The target is a CopG family transcriptional regulator from Corynebacterium.

Target sequence: MSYQDLVAITPATVDLSVASESMAYGDEEGAVIDLLIEAQKSGELSSGMIEAALRCELDRPYIELVEELAREIPS

Starting antibody Fv, with heavy (H:) and light (L:) chains numbered sequentially: VH: EVKLQESGPSLVKPSQTLSLTCSVTGDGVGRVYVSWIRQFPGNRLEYMGFVLRRGLTIYNPSLKSRISITRDTSKNQYYLDLNSVTTEDTAVYYCANPKRGYWGQGTTVTVSS VL: DIELTQSPATLSVTPGNSVSISCRASQSLEDEGGKNYLFWYQQKSHESPRLLIKYASTLESGIPSRFSGSGSGTDFTLSINSVETEDLAVYFCQQNYSILMTFGGGTKLEIK

Here is the predicted structure of the unmutated complex.
């Protein structure tokens, strides 16, 4: 699972600019987190996006950040 | 290739707010997060907290009521505010990314009347 | 909090001899893939900490090969083979397993 695979399942209305900047600096872990935060900000963060992010090659503490964001998804 | 630099006052009076700035320059690293870490006399290091680029913050629970870490995306700057300081807050303050081994030079802050 | 206990607090050595510094964690720092989130730092007087060892045993680029790290789970060791006078410093272990990062209390290496 890659950042691009995560983008492919992300609603088109989510702002990609911050995550794209992180990718331009070669920071894929940061880009994944940025994308989830932008989706959360717009109310579009889904369990599918969380699952995809956890399948990316994230290191600690990024895994904990994704899990924290997951707890904030309305049931 | 990433440079971190702390700035701010070297002397703060008790009960005041300590305010520091971390400026980040260089390629490819300042986009993730910056941590604030302080070192007391006697060498003990304490992790204070961090902020992600979008404002998600994590604070050391021992400081949670007094600490605020913020950022200015346009300036690549990260800010530390520590309220209601006492002489026990006298320390060298670093901004850092410890996982990647990047540390500023540190700034000494003395809390004294 | 994950507590890191370093020993000894102070270590005195003659140049050319070898030393070991211990770091014990209050819980395992090993993830399900076998990666250990323990890092070793060197701090010389009036300097910022310098990363020596990543993930318990991986030597950081530019660090002399006389430094090495070992251990897993809760018990970790920094070894310095053939200590040089420039190695006078305080050494810290640091864990990045938890989002609330913590440091050991430090080990002061003195040169006889």
């Amino acid at each position: 699972m890659s950042y691009q695979d995560l983008v492919a399942i992300t609603p088109a209305t989510v702002d990609l600019s911050v995550a794209s900047e992180s990718m331009a600096y070669g920071d894929e872990e940061g880009a994944v987190i940025d994308l989830l935060i932008e989706a959360q900000k717009s109310g579009e963060l889904s369990s599918g996006m969380i699952e995809a992010a956890l399948r990316c090659e994230l290191d600690r503490p990024y895994i904990e950040l994704v899990e924290e964001l997951a707890r904030e998804i309305p049931s | 290739e990433v440079k971190l630099q702390e700035s701010g006052p070297s002397l703060v009076k008790p009960s005041q707010t300590l305010s520091l700035t971390c400026s980040v320059t260089g390629d490819g690293v300042g986009r993730v997060y910056v941590s604030w870490i302080r070192q007391f006399p006697g060498n003990r290091l304490e992790y204070m907290g961090f902020v992600l680029r979008r404002g998600l913050t994590i604070y050391n629970p021992s400081l949670k009521s007094r600490i605020s870490i913020t950022r200015d995306t346009s300036k690549n700057q990260y800010y530390l505010d520590l309220n209601s300081v006492t002489t026990e807050d006298t320390a060298v303050y670093y901004c850092a990314n410890p996982k990647r081994g990047y540390w500023g030079q540190g700034t000494t802050v003395t809390v004294s009347s | 909090d994950i507590e890191l206990t370093q020993s000894p607090a102070t270590l005195s050595v003659t140049p050319g001899n070898s030393v070991s510094i211990s770091c014990r964690a209050s819980q395992s720092l090993e993830d399900e893939g076998g990666k250990n989130y323990l890092f070793w730092y060197q701090q010389k007087s009036h300097e910022s900490p310098r990363l020596l060892i990543k993930y318990a045993s991986t030597l950081e680029s530019g660090i002399p090969s006389r430094f090495s790290g070992s251990g897993s789970g809760t018990d970790f060791t920094l070894s310095i083979n053939s200590v040089e006078t420039e190695d006078l410093a305080v050494y810290f272990c640091q864990q990045n397993y938890s989002i609330l990062m913590t440091f050991g209390g430090g080990t002061k290496l003195e040169i006889k």

Every structure and every effect on binding here is a computed prediction, not a measurement.

Trial 1 puts isoleucine in place of H:Val32, histidine in place of H:Tyr33, leucine in place of H:Arg100 and leucine in place of L:Tyr55. It is predicted to bind worse than the baseline, initially the starting design. H:Tyr33 packs against target Pro61 and Tyr62 (unprefixed residues are always the target's), and L:Tyr55 hydrogen-bonds to Asp59. The variant has no reliable placement, so its contacts cannot explain the decline.

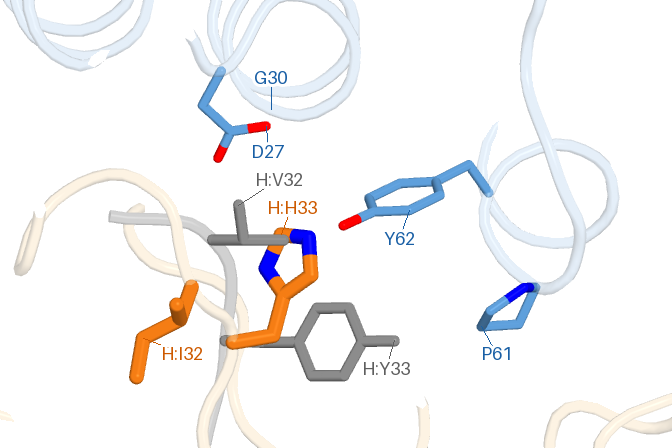
Histidine at H:33 and isoleucine at H:32, overlaid on the earlier pose near Pro61 and Tyr62, with old side chains gray, new ones orange and target residues blue. Only one of the repeated predictions is pictured each time, with dashes for its possible hydrogen bonds; the text follows the consensus of the predictions, so the two can differ.

Trial 2 has lysine in place of H:Arg53, glutamine in place of H:Arg54, leucine in place of H:Arg100 and arginine in place of L:Ser98. Predicted engagement is reduced. In CDR-H2, H:Arg53 forms salt bridges with Glu21 and Asp34, and H:Arg54 with Glu38. Disturbing them may matter, but the new pose is again uncertain.

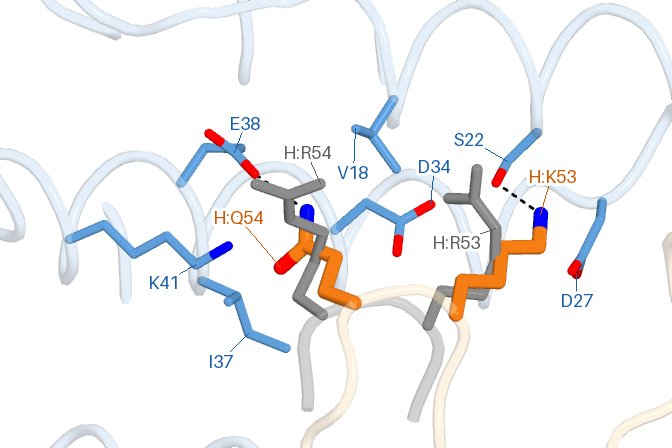
Lysine at H:53 and glutamine at H:54, near Asp34 and Glu38.

In trial 3, with isoleucine in place of H:Val29, valine in place of L:Asn96, tryptophan in place of L:Tyr97 and leucine in place of L:Ile99, computed binding comes out stronger. In CDR-L3, tryptophan preserves the packing and backbone hydrogen bond with Arg60. Leucine still meets Pro61 and Leu65 and adds packing and a backbone hydrogen bond with Glu64, suggesting a closer fit to this helix. All four changes enter the baseline.

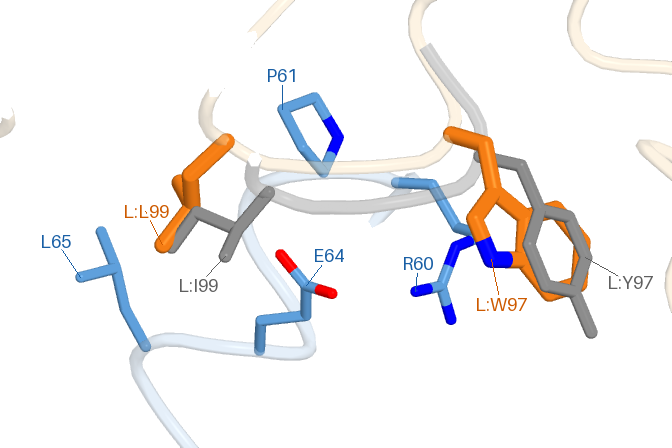
Tryptophan at L:97 and leucine at L:99, near Arg60, Pro61, Glu64 and Leu65.

Trial 4, threonine in place of H:Arg54 and tyrosine in place of H:Leu56, is predicted to be highly favorable. The arginine has no stable contact in the current baseline, whereas compact threonine nestles against Val18, Asp34 and Ile37, with a backbone hydrogen bond to Lys41. Tyrosine extends leucine's contacts with Ile37 and Leu65 to Leu69, plausibly covering more hydrophobic surface. Both carry forward.

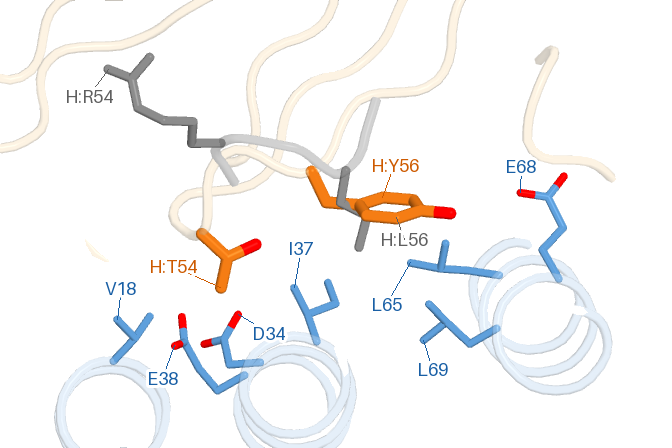
Threonine at H:54 and tyrosine at H:56 near Ile37, Leu65 and Leu69, with the old binder overlaid on the new pose.

Trial 5, leucine in place of H:Gly28 and serine in place of L:Val96, is expected to bind far worse. Glycine grazes Tyr25 and leucine makes no lasting contact, while L:96 only brushes Arg60 and Pro61 either way. H:Phe50 loses Tyr62 and H:Thr54 loses Val18, hinting at a shifted fit.

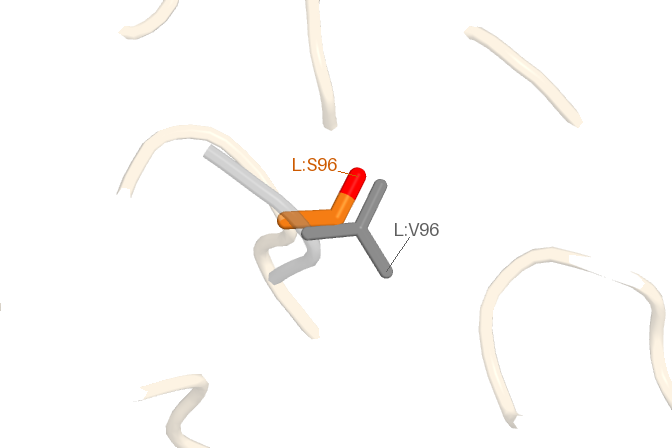
Serine at L:96, with no target residue close enough to draw.

Trial 6 uses serine in place of H:Val32 and methionine in place of H:Tyr33, and modelled engagement improves. Methionine keeps the packing on Tyr62 but gives up the hydrogen bond tyrosine now makes to Asp27. Serine supplies one where valine had no contact, and neighboring CDR-H1 residues gain packing on Tyr25 and Asp27. Both changes are kept.

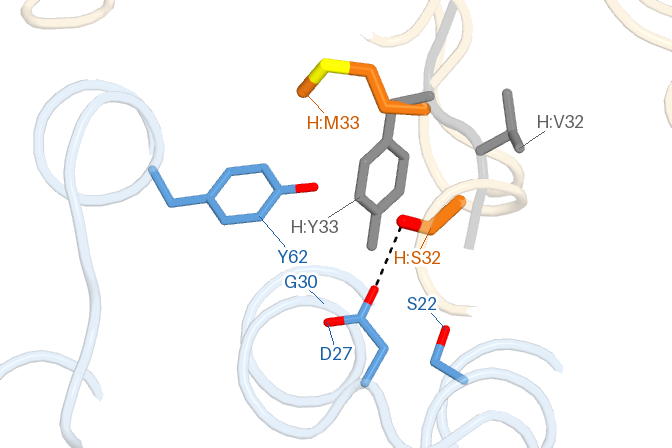
Serine at H:32 and methionine at H:33, near Asp27 and Tyr62.

In trial 7, with tyrosine in place of H:Ser32, lysine in place of H:Arg53, aspartate in place of L:Tyr37 and arginine in place of L:Tyr55, predicted binding is weaker. Lysine retains the Glu21 salt bridge. However, H:32 loses its bond to Asp27 and L:37 its bond to Asp59. The new arginine pairs with Asp59 while H:Lys99 stops doing so, apparently just trading salt bridges.

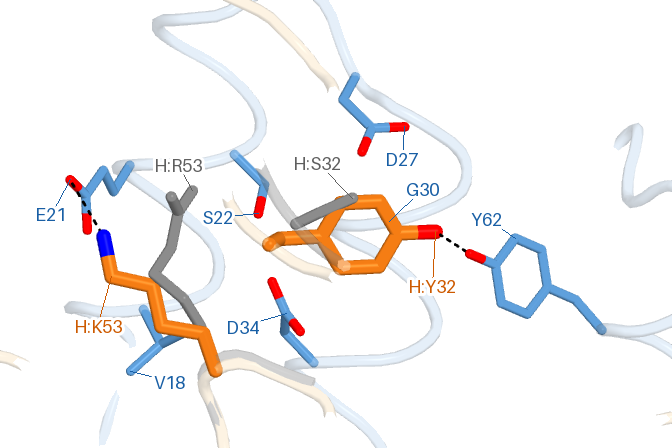
Tyrosine at H:32 and lysine at H:53, near Glu21, Ser22 and Asp27.

Trial 8, glycine in place of H:Arg31 and leucine in place of H:Arg53, is computed to be unfavorable. Glycine lacks the side chain that lay against Tyr25. Leucine packs on Val18 and Glu21 but cannot replace the salt bridge, a likely cost on this acidic surface.

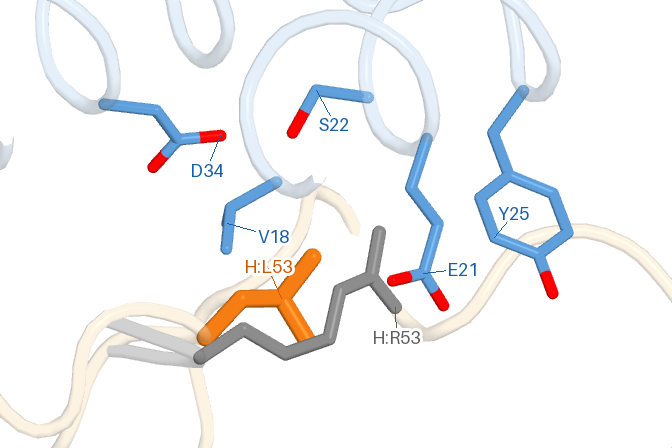
Leucine at H:53, near Val18 and Glu21.

Trial 9, valine in place of L:Ser98 and phenylalanine in place of L:Leu99, is predicted to bind worse. Valine adds packing on Glu64 and phenylalanine reproduces leucine's contacts, so the contacts leave the decline unexplained.

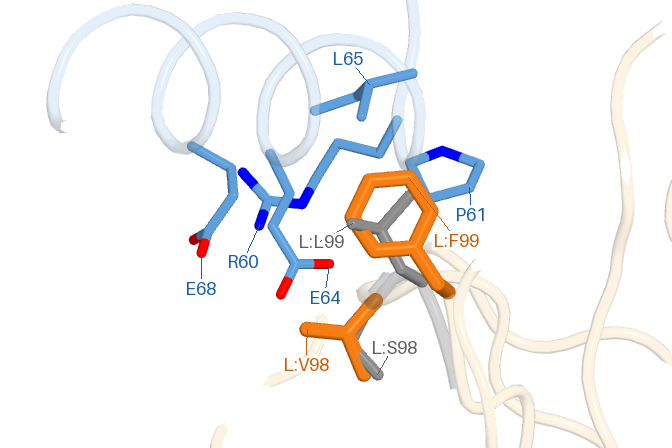
Valine at L:98 and phenylalanine at L:99, near Pro61, Glu64 and Leu65.

Trial 10 puts asparagine in place of H:Asp27, methionine in place of H:Tyr56, isoleucine in place of L:Tyr55 and alanine in place of L:Val96. Predicted engagement falls sharply. Asparagine gains a hydrogen bond to Tyr25, and methionine still covers Ile37 and Leu65. But both tyrosines' hydrogen bonds disappear, from H:56 to Glu68 and L:55 to Asp59, suggesting their hydroxyls are useful.

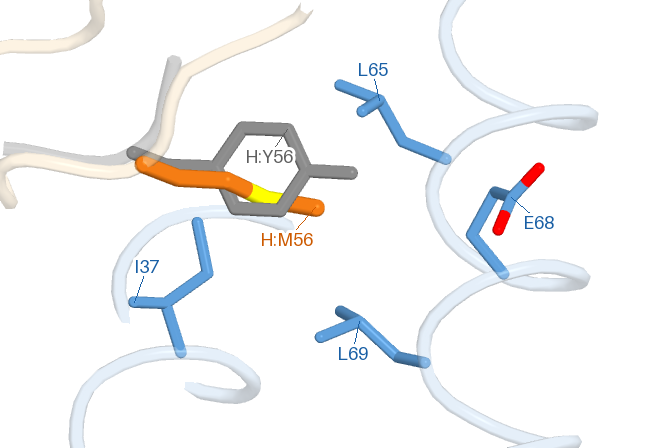
Methionine at H:56, near Ile37, Leu65 and Glu68.

In trial 11, with lysine in place of H:Asp27 and glycine in place of L:Tyr37, computed binding is about equal, and the baseline stands. Lysine packs on Tyr25 as aspartate did. Glycine abandons Asp59 and Arg60, but H:Lys99 switches from Asp59 to Glu29 and H:Arg31 pairs with Glu21, which may compensate.

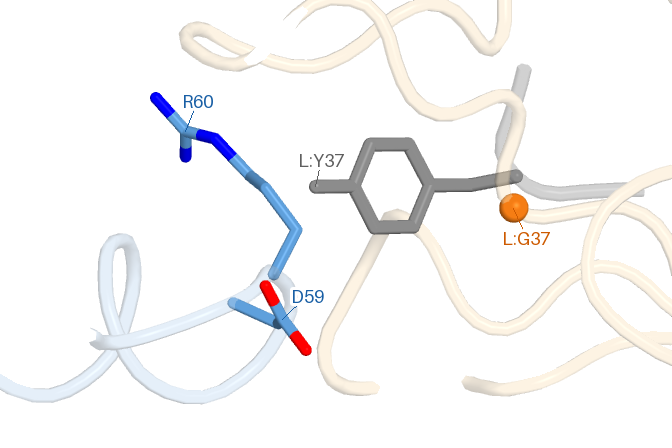
Glycine at L:37, near Asp59 and Arg60.

Trial 12, isoleucine in place of H:Gly28, valine in place of H:Thr54, glutamate in place of L:Trp97 and arginine in place of L:Leu99, is predicted to be highly unfavorable. Valine keeps threonine's contacts. Isoleucine reaches Tyr25 while its neighbors lose it. Glutamate pairs with Arg60 but sits near like-charged Glu64, and arginine pairs with Glu68 but leaves Leu65. New salt bridges need not repay lost packing.

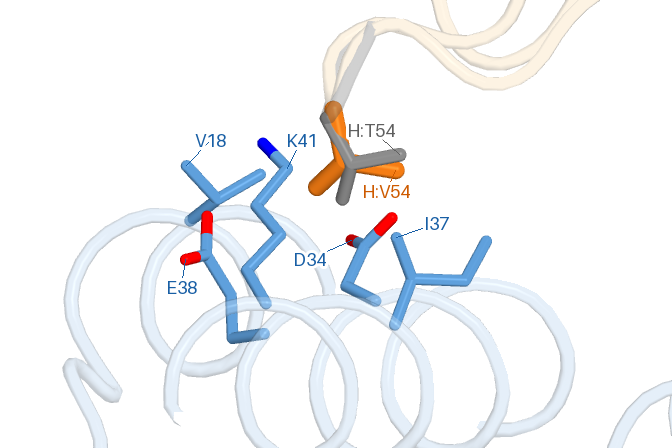
Valine at H:54, near Val18, Asp34, Ile37 and Glu38.

Trial 13, phenylalanine in place of H:Ile29 and tyrosine in place of L:Val96, is expected to bind worse. Phenylalanine loses isoleucine's packing on Gly26 and Asp27, tyrosine adds no firm contact, and L:Leu99 slips off Pro61. The rings may fit these positions poorly.

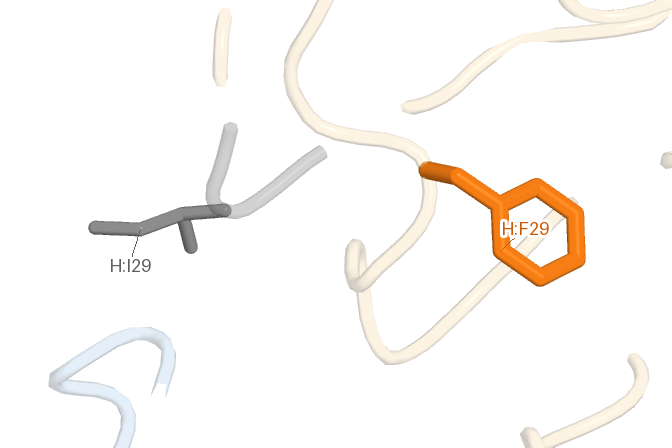
Phenylalanine at H:29, with the old binder overlaid on the new pose and no target residue close enough to draw.

Trial 14 has valine in place of H:Arg31, proline in place of H:Arg53, asparagine in place of H:Tyr56 and threonine in place of L:Ser98. Modelled engagement is greatly reduced. Threonine, like serine, hardly reaches the target. The shorter heavy-chain side chains forfeit Tyr25 packing, the Glu21 salt bridge and the hold on Ile37, Leu65 and Glu68.

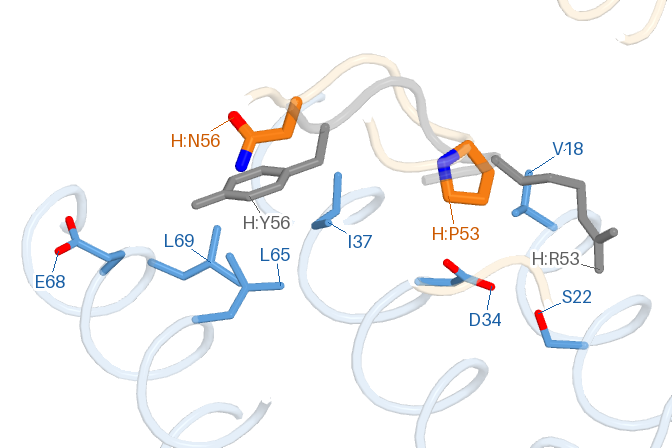
Proline at H:53 and asparagine at H:56, near Val18, Asp34 and Ile37.

In trial 15, with tryptophan in place of H:Leu52, tyrosine in place of H:Arg53, lysine in place of L:Trp97 and tryptophan in place of L:Ser98, predicted binding comes out weaker. H:Trp52 packs broadly against Ile33, Ile37, Tyr62 and Leu65, which leucine only skims. Yet H:53 loses its salt bridge, and CDR-L3 its backbone bonds to Arg60 and Glu64, perhaps outweighing that gain.

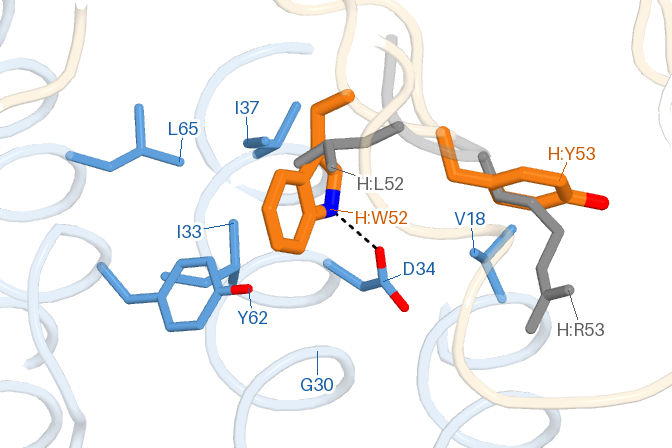
Tryptophan at H:52 and tyrosine at H:53, near Val18, Ile33, Ile37 and Tyr62.

Trial 16, leucine in place of H:Ile29 and glycine in place of H:Tyr56, is computed to be very unfavorable. Leucine preserves the packing on Gly26 and Asp27, while glycine loses Ile37, Leu65 and Glu68, making the missing tyrosine the likelier cause.

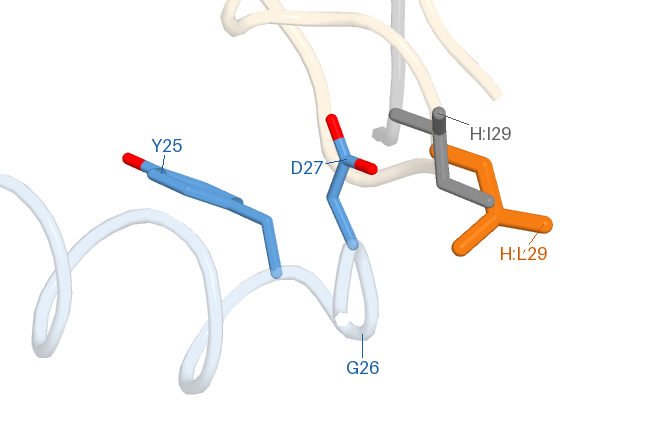
Leucine at H:29, near Gly26 and Asp27.

Trial 17, tyrosine in place of H:Arg100 and serine in place of L:Val96, is predicted to bind better. In CDR-H3, a hydrogen bond to Glu29 replaces a salt bridge, and CDR-H1 gains backbone hydrogen bonds to Tyr25 and Asp27. Serine remains peripheral, and its presence here points to H:Leu28 as the likelier problem in trial 5. Both changes are kept.

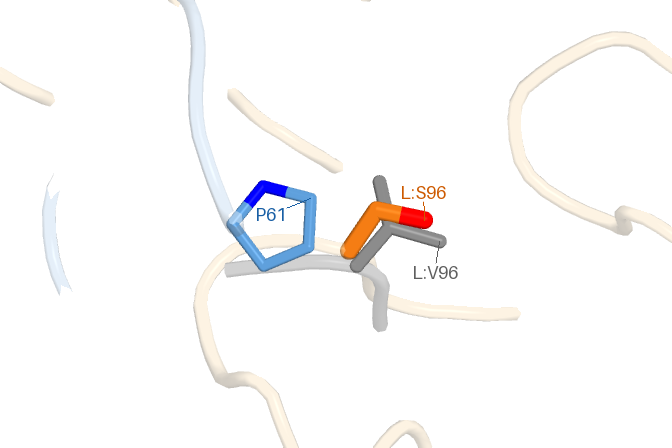
Serine at L:96, near Pro61.

This design is the overall best, with a confidently modelled interface and far stronger predicted binding than the start.

Final sequence: VH: EVKLQESGPSLVKPSQTLSLTCSVTGDGIGRSMVSWIRQFPGNRLEYMGFVLRTGYTIYNPSLKSRISITRDTSKNQYYLDLNSVTTEDTAVYYCANPKYGYWGQGTTVTVSS VL: DIELTQSPATLSVTPGNSVSISCRASQSLEDEGGKNYLFWYQQKSHESPRLLIKYASTLESGIPSRFSGSGSGTDFTLSINSVETEDLAVYFCQQSWSLLMTFGGGTKLEIK

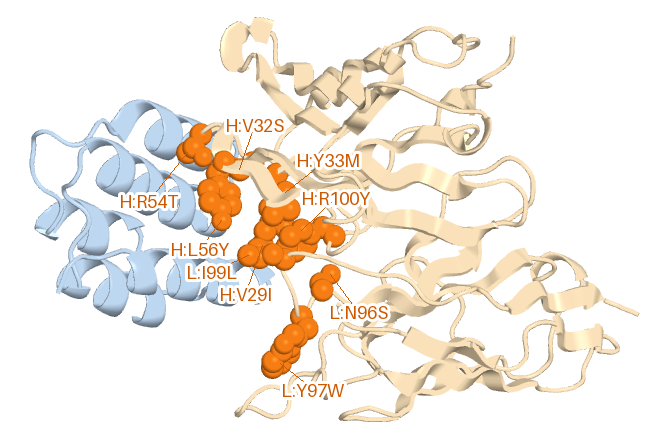
The final complex, with the target pale blue, the binder pale orange and side chains that differ from the start as orange spheres.

Because changes came in groups, individual preferences are inferences. On the target's helices, the predictions favor tyrosine at H:56 over Ile37 and Leu65, compact threonine at H:54, arginine at H:53 against Glu21, and leucine at L:99 against Pro61, Glu64 and Leu65. Around Tyr25 and Asp27, they favor glycine at H:28, arginine at H:31 and a small hydrogen-bond donor at H:32, with methionine at H:33 on Tyr62 and tyrosine at H:100 reaching Glu29. The Asp59–Arg60 loop suits tyrosine at L:55, tryptophan at L:97 and nearby lysines at L:35 and H:99, while L:Tyr37 appears more dispensable. The predictions argue against shrinking H:56, replacing H:Arg53, enlarging H:28 or L:98, and putting charges at L:97 or L:99.